# Substitutions in a minibinder against head decoration protein

The target is head decoration protein.

Target sequence: MTVLTMSPTRGDLLKYELNASYCREAVTLKAGTNYALGSVLGRITASGKYRLSPDAEVVGDEGAEVATAVLIEAVDATAGDRTGLVVARGPAIVSKAALVFDASVDDAAKTAVKHAELSSAGIVPRDTA

Starting binder sequence: DHHSRMDVEEFRESIKELMKMGVTKKEREVLVKQLLKALEEFPEEDREEVRRIIEEFRRAGDQ

The two are predicted to dock like this:
Amino acid sequence: MTVLTMSPTRGDLLKYELNASYCREAVTLKAGTNYALGSVLGRITASGKYRLSPDAEVVGDEGAEVATAVLIEAVDATAGDRTGLVVARGPAIVSKAALVFDASVDDAAKTAVKHAELSSAGIVPRDTA
Amino acid sequence: DHHSRMDVEEFRESIKELMKMGVTKKEREVLVKQLLKALEEFPEEDREEVRRIIEEFRRAGDQ
């Protein structure tokens, strides 16, 4: 009997990518967060670091409010900046159910904005099969 | 760039996989745009074939 899990794997998240060498990047994740696989990230303009993409602009983290990448491995950056592997460009397809959002993205309308932003980056979020 | 070239046959197989997924028209338009951006990652002699494969993918959504 297989135990059902609440945690997605990379295969649960990443359904299609043109080419891993093309679509994926290693990026710096801003310290202070334990990032789950599937974290929806935005890039901080001033530093080039990535964080969970908030619903609205955050002073000091400007730019991150636009979702542009999805983390494909869990990375605990609580104590310091850490490197994480992301899908940073399309063509790629990810499962909506496996995405993890910043706490500020707390309703369907805000979630839909993040889906549209990822789609604009070429990372297409889809409902399950 | 000593490792940038994508292989046309791998690309063809990748597109077959994508076609099986049954993407919507809107999704297909986004994906086609991104595929065209990736065109420069192929050897110049293969780019016309790659374009033809991308167009076949685009047209599949017209049904």

All structures and changes in binding described here come from a computational model that assesses predicted interfaces, and none has been measured.

## Step 1: M6W/L18Y

M6W/L18Y leaves the binder's predicted hold on the target far looser than that of the starting design, our first running best. Binder M6 sits in a loop against target L18, N19 and Y22, while binder L18, in helix 1, rests on target Y16. With both replaced by aromatics, the model cannot place the binder reliably. Crowding is plausible, but we cannot say at which site.

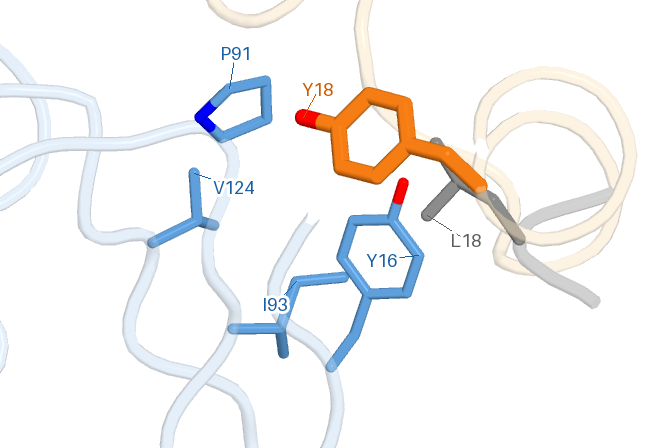
Binder L18Y near target Y16, P91, I93 and V124, with the old side chain gray, the new one orange and target residues blue, as in all the close-ups. Each close-up shows one of several predicted models, with close polar atoms joined by dashes; a bond that most other predictions lack is treated as absent in the text.

## Step 2: L18Y

With L18Y alone, affinity will probably fall steeply. Leucine's contact with target Y16 again gives way to an uncertain pose, so this substitution is enough to explain step 1, and M6W remains unjudged. A rigid ring tipped with a hydroxyl may not fit where leucine does.

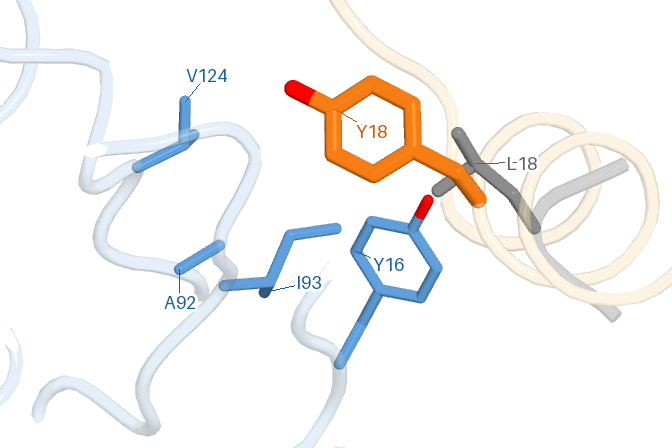
Binder L18Y with target Y16, A92, I93 and V124.

## Step 3: L18N

The calculations indicate that L18N strongly disfavors complex formation. No dependable pose emerges, although asparagine is close to leucine in size. Bulk therefore cannot be the whole story: the ring of target Y16 seems to need a nonpolar neighbor, and an amide would be costly to shield from water there.

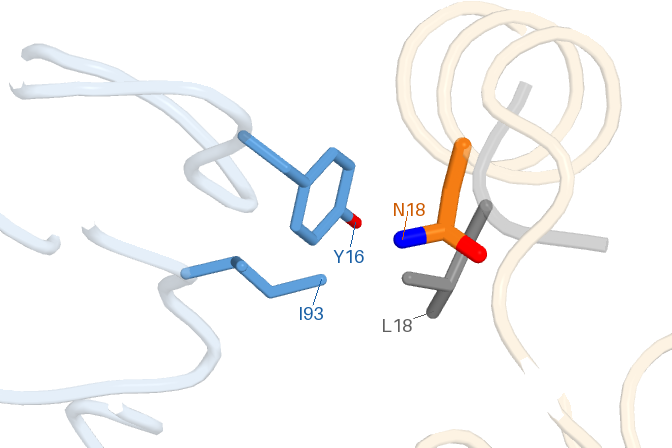
Binder L18N with target Y16 and I93.

## Step 4: S14W/G22Y

With S14W/G22Y in place, the binder is predicted to fall far short of the running best. Binder S14, in helix 1, hydrogen-bonds to target Y16, and G22, in the loop between the helices, only grazes target R126. The variant finds no convincing placement. Either large ring could obstruct a close approach, and the pair does not tell us which.

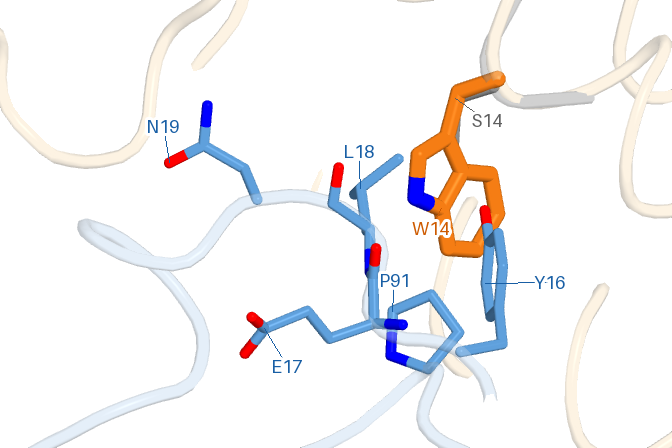
Binder S14W, with the variant laid onto the earlier design's pose, beside target Y16, E17, L18, N19 and P91.

## Step 5: M21I

With M21I, modelled binding is about the same as for the running best, and we keep methionine. In helix 1, M21 reaches target K15, Y16 and I93 and makes a backbone hydrogen bond to R126. The shorter isoleucine retains only Y16. However, binder G22 takes over the bond to R126, and S14 gains a backbone bond to target Y16 and contact with target L18, which may balance the losses.

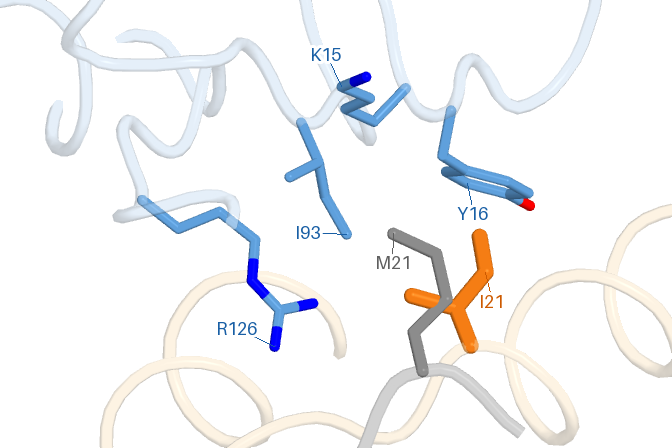
Binder M21I with target K15, Y16, I93 and R126.

## Step 6: E41L

Were the binder to take on E41L, the expected result would be a loss of binding. Glutamate and leucine at this helix 2 position both lie against target Y22. Elsewhere, binder M6 loses touch with that tyrosine, while S14 gains a backbone hydrogen bond to target Y16. The lost M6 contact may contribute, but simply making position 41 hydrophobic does not appear to help.

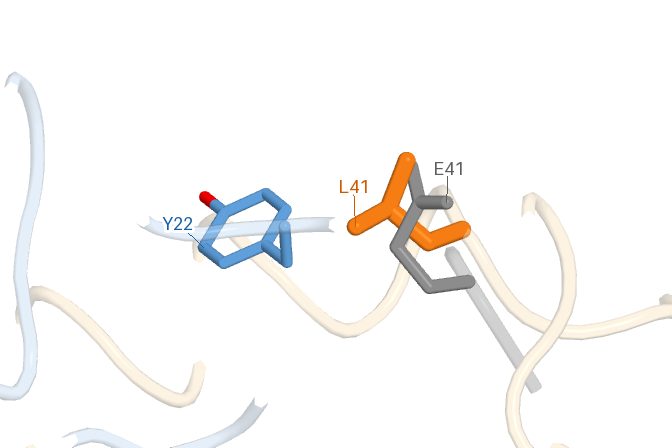
Binder E41L beside target Y22.

## Step 7: K37W

K37W loosens the predicted grip on the target. Binder K37, in helix 2, only brushes target Y22, and tryptophan does no more, so the extra aromatic surface goes unused. The contacts do not explain the decline.

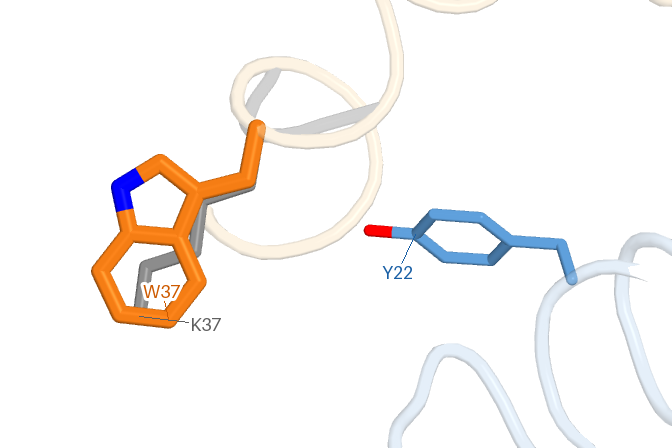
Binder K37W beside target Y22.

## Step 8: L35K/K37M

With L35K/K37M, affinity is likely to drop sharply. Binder L35, in helix 2, covers target L18 and P91, whereas K37 is peripheral. The variant has no trustworthy docking position. I suspect the charge introduced against those nonpolar target residues, although neither substitution is tested alone.

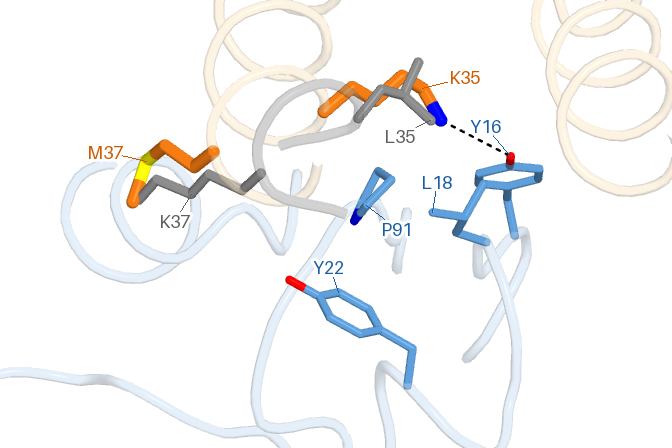
Binder L35K/K37M with target Y16, L18, Y22 and P91.

## Step 9: L18R

By our calculations, L18R works heavily against complex formation. Arginine can stack on a tyrosine, yet when it replaces the leucine facing target Y16, the model settles on no clear arrangement. Taken with tyrosine and asparagine, this suggests that binder position 18 has little tolerance for polar or charged groups.

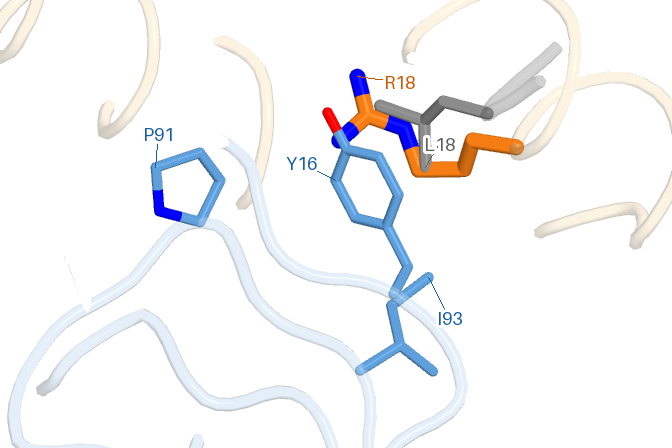
Binder L18R with target Y16, P91 and I93.

## Step 10: Q34H

With Q34H in place, the binder is predicted to outperform the running best by a wide margin, and we carry it forward. In helix 2, glutamine lies against target G90, P91 and G122. Histidine gives up G90, keeps P91 and G122, adds A121, and hydrogen-bonds to the backbone of target S120 and G122.

Imidazole seems well suited to this patch of small residues and accessible main chain. Its flat face can rest on proline while its nitrogens engage the backbone, and it has less flexibility to lose than glutamine.

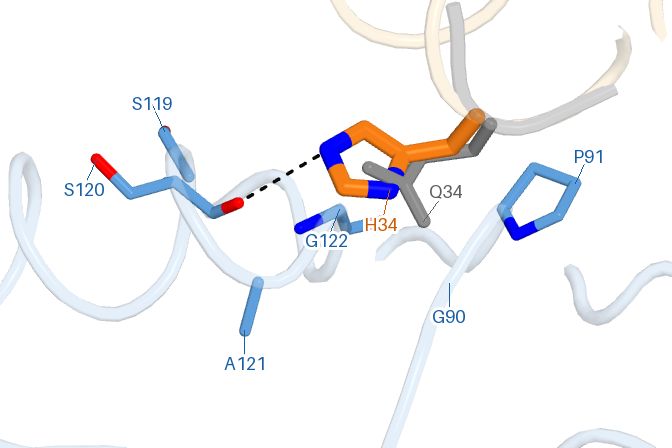
Binder Q34H with target G90, P91, S119, S120, A121 and G122.

## Step 11: S4V/M6L

With S4V/M6L, computed binding is about level with the new running best, so neither substitution is kept. Both are in the binder's N-terminal loop. S4 has no persistent partner, and valine just skims target S21. Leucine at position 6 keeps target N19 but loses methionine's contacts with target L18 and Y22. Those contacts may be worth little, unless the valine compensates.

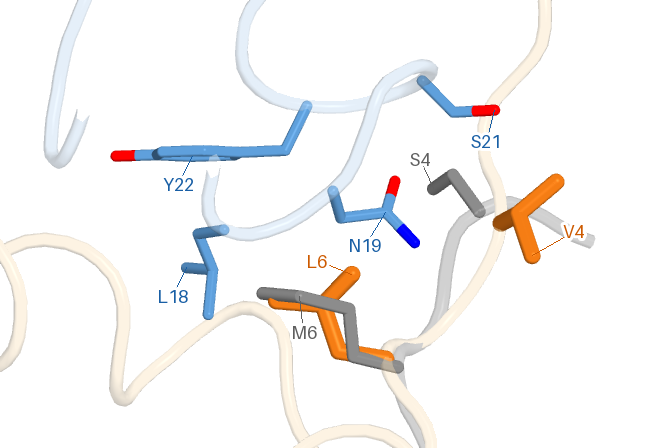
Binder S4V/M6L with target L18, N19, S21 and Y22.

## Step 12: V30I

Adopting V30I would, by prediction, make essentially no difference to binding, and valine stays. Binder V30, in helix 2, meets target V124. Isoleucine preserves that contact and extends to target S119, but an extra methylene beside a small polar residue probably buries little useful surface.

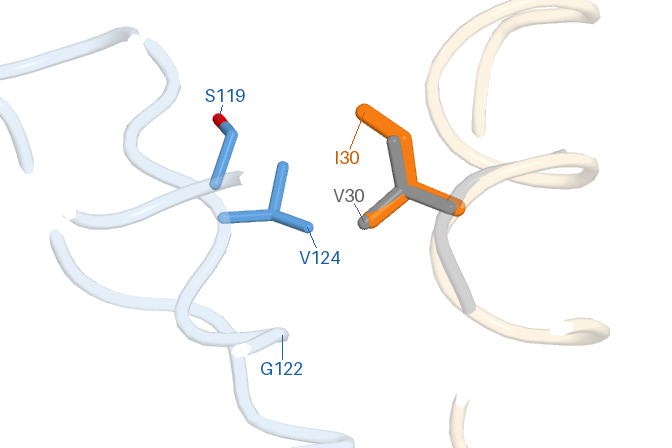
Binder V30I with target S119, G122 and V124.

## Step 13: E41M

E41M leaves the modelled hold on the target much as it was, and is not retained. Methionine keeps glutamate's contact with target Y22 and also reaches target L18. Its flexible chain may be easier to accommodate than the branched leucine of step 6, though the background now includes H34. Neither hydrophobic replacement offers a gain.

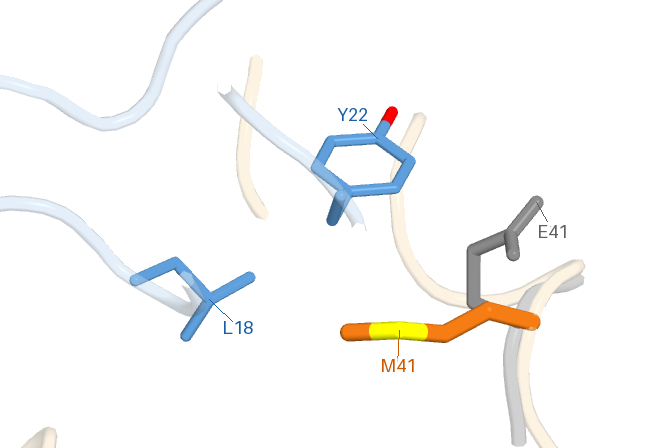
Binder E41M with target L18 and Y22.

## Step 14: L18A/A38Q

With L18A/A38Q, affinity will probably decrease greatly. Alanine at binder position 18 still touches target Y16. In helix 2, A38 touches target Y22, and glutamine adds a hydrogen bond to it and contact with target L18. Binder S14 also gains a backbone bond to target Y16, but E27 no longer lies against target R126, nor E41 against target Y22.

The new hydrogen bonds evidently do not cover the cost. Alanine may underfill its site, or glutamine may push helix 2 out of place.

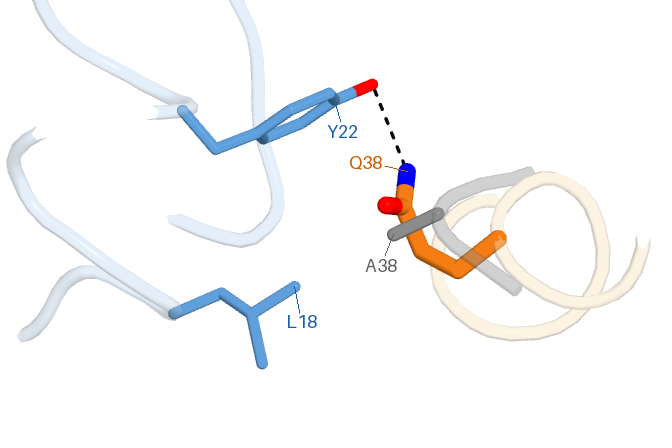
Binder A38Q with target L18 and Y22.

## Step 15: S14G/G22L

The calculations find S14G/G22L roughly neutral toward complex formation, and it is set aside. Glycine loses serine's hydrogen bond to target Y16, while position 22 goes from fleeting contact with target R126 to a backbone hydrogen bond. Binder L18 gains target I93, but M21 loses target K15 and Y16, and L35 loses target L18. This looks like an even trade, and suggests that the serine hydroxyl is not essential.

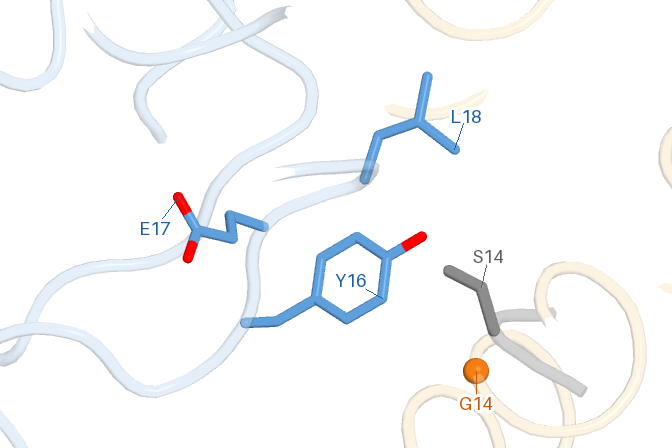
Binder S14G with target Y16, E17 and L18.

## Step 16: L18M/L35Y

With L18M/L35Y, the binder is expected to outperform the running best, and both substitutions are carried forward. Methionine keeps leucine's contact with target Y16 and extends to I93, which binder L31 relinquishes. Tyrosine at position 35 still covers target L18 and P91, and now also rests against and hydrogen-bonds to target Y16. In the binder's connecting loop, G22 gains a backbone bond to target R126, and V23 settles against the same arginine.

Both helices now engage target Y16. Methionine is nonpolar yet pliable, and tyrosine adds a polar tip while preserving hydrophobic cover. Either could account for the gain, or they may cooperate.

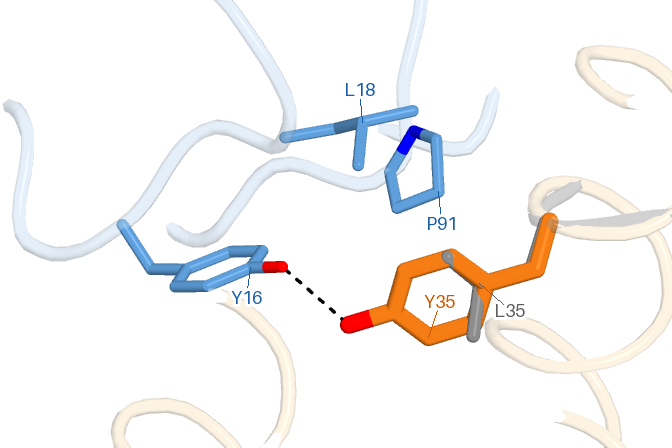
Binder L35Y with target Y16, L18 and P91.

## Step 17: M18L/M21L

With M18L/M21L, predicted binding is weaker than for the running best. Leucine at position 18 keeps target Y16 but loses I93. At position 21, leucine touches target K15 and R126 but loses Y16, I93 and the backbone bond to R126. Binder L31 regains target I93, while V23 leaves R126. Helix 1 seems to benefit from methionine's reach, though we cannot divide the effect between the two sites.

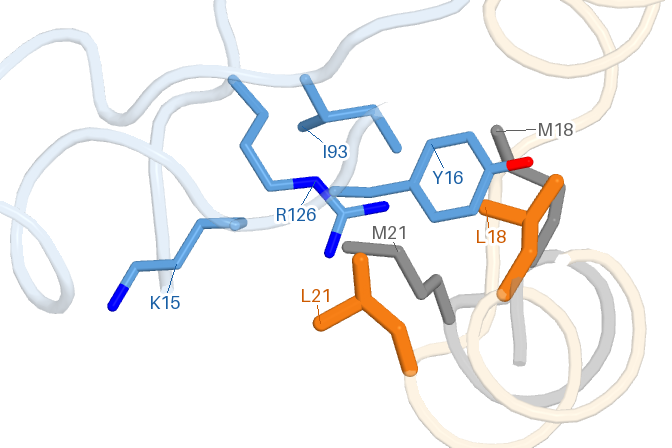
Binder M18L/M21L with target K15, Y16, I93 and R126.

## Step 18: L31K/E41V

Taking on L31K/E41V would bring a severe predicted loss of binding. Binder L31, in helix 2, sits on target P91 and V124, and E41 meets target Y22. The variant cannot be positioned with any certainty. Lysine on that hydrophobic patch is the likelier culprit, but valine is a poor helix former and may contribute.

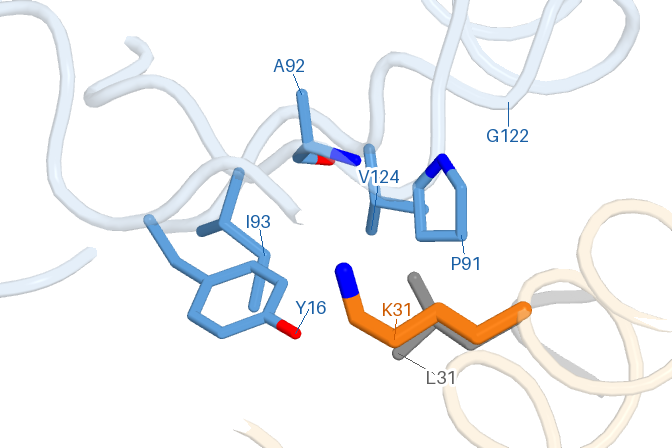
Binder L31K, with the variant laid onto the earlier design's pose, beside target Y16, P91, A92, I93, G122 and V124.

## Step 19: M6L/Y35L

M6L/Y35L leaves the computed hold on the target far looser. Leucine at position 6 again keeps only target N19. Leucine at position 35 retains target L18 and P91 but loses both the packing and the hydrogen bond with Y16. Binder G22 and V23 lose their interactions with target R126, while L31 recovers I93. Since M6L was tolerated alongside S4V in step 11, losing the tyrosine is the more probable cause, though it is not isolated.

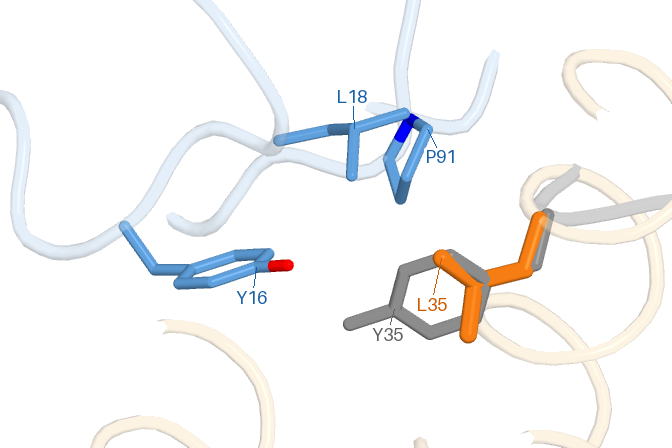
Binder Y35L with target Y16, L18 and P91.

## The final design

The best design overall is that of step 16, which carries L18M/Q34H/L35Y. It has a confidently modelled interface and is predicted to bind far better than the starting design.

Final binder sequence: DHHSRMDVEEFRESIKEMMKMGVTKKEREVLVKHYLKALEEFPEEDREEVRRIIEEFRRAGDQ

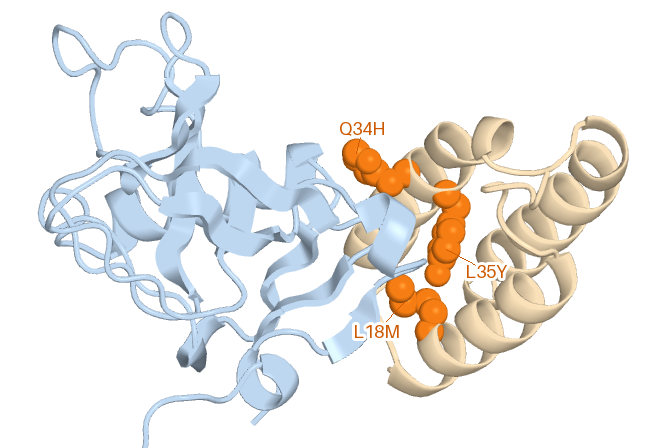
The whole final complex, with the target pale blue, the binder pale orange and side chains that differ from the start as orange spheres.

## What this target wants from a binder

The predictions favor nonpolar cover over target Y16, L18, P91, I93 and V124, with hydrogen bonds around it. The clearest single gain is histidine at binder position 34, against target P91 and the backbone of S120 and G122. Tyrosine at 35 and methionine at 18 are favored as a pair, converging on target Y16. Position 18 appears to need a medium-sized hydrophobic side chain, and leucine also serves.

Around this core, the favored binder keeps M21 against target K15, Y16 and I93, and L31 on P91 and V124. It holds target R126 with the G22 backbone, V23 and a salt bridge from E27. Binder F11 and E27 are never varied, so their contributions are untested.

The predictions argue against tyrosine, asparagine or arginine at binder position 18. Less directly, because the evidence comes from paired substitutions, they discourage lysine at 31 or 35, large aromatics at 14 and 22, and alanine at 18 with glutamine at 38. Added hydrophobic surface at 30, 37 or 41 brings no predicted benefit, and tryptophan at 37 or leucine at 41 is expected to weaken binding.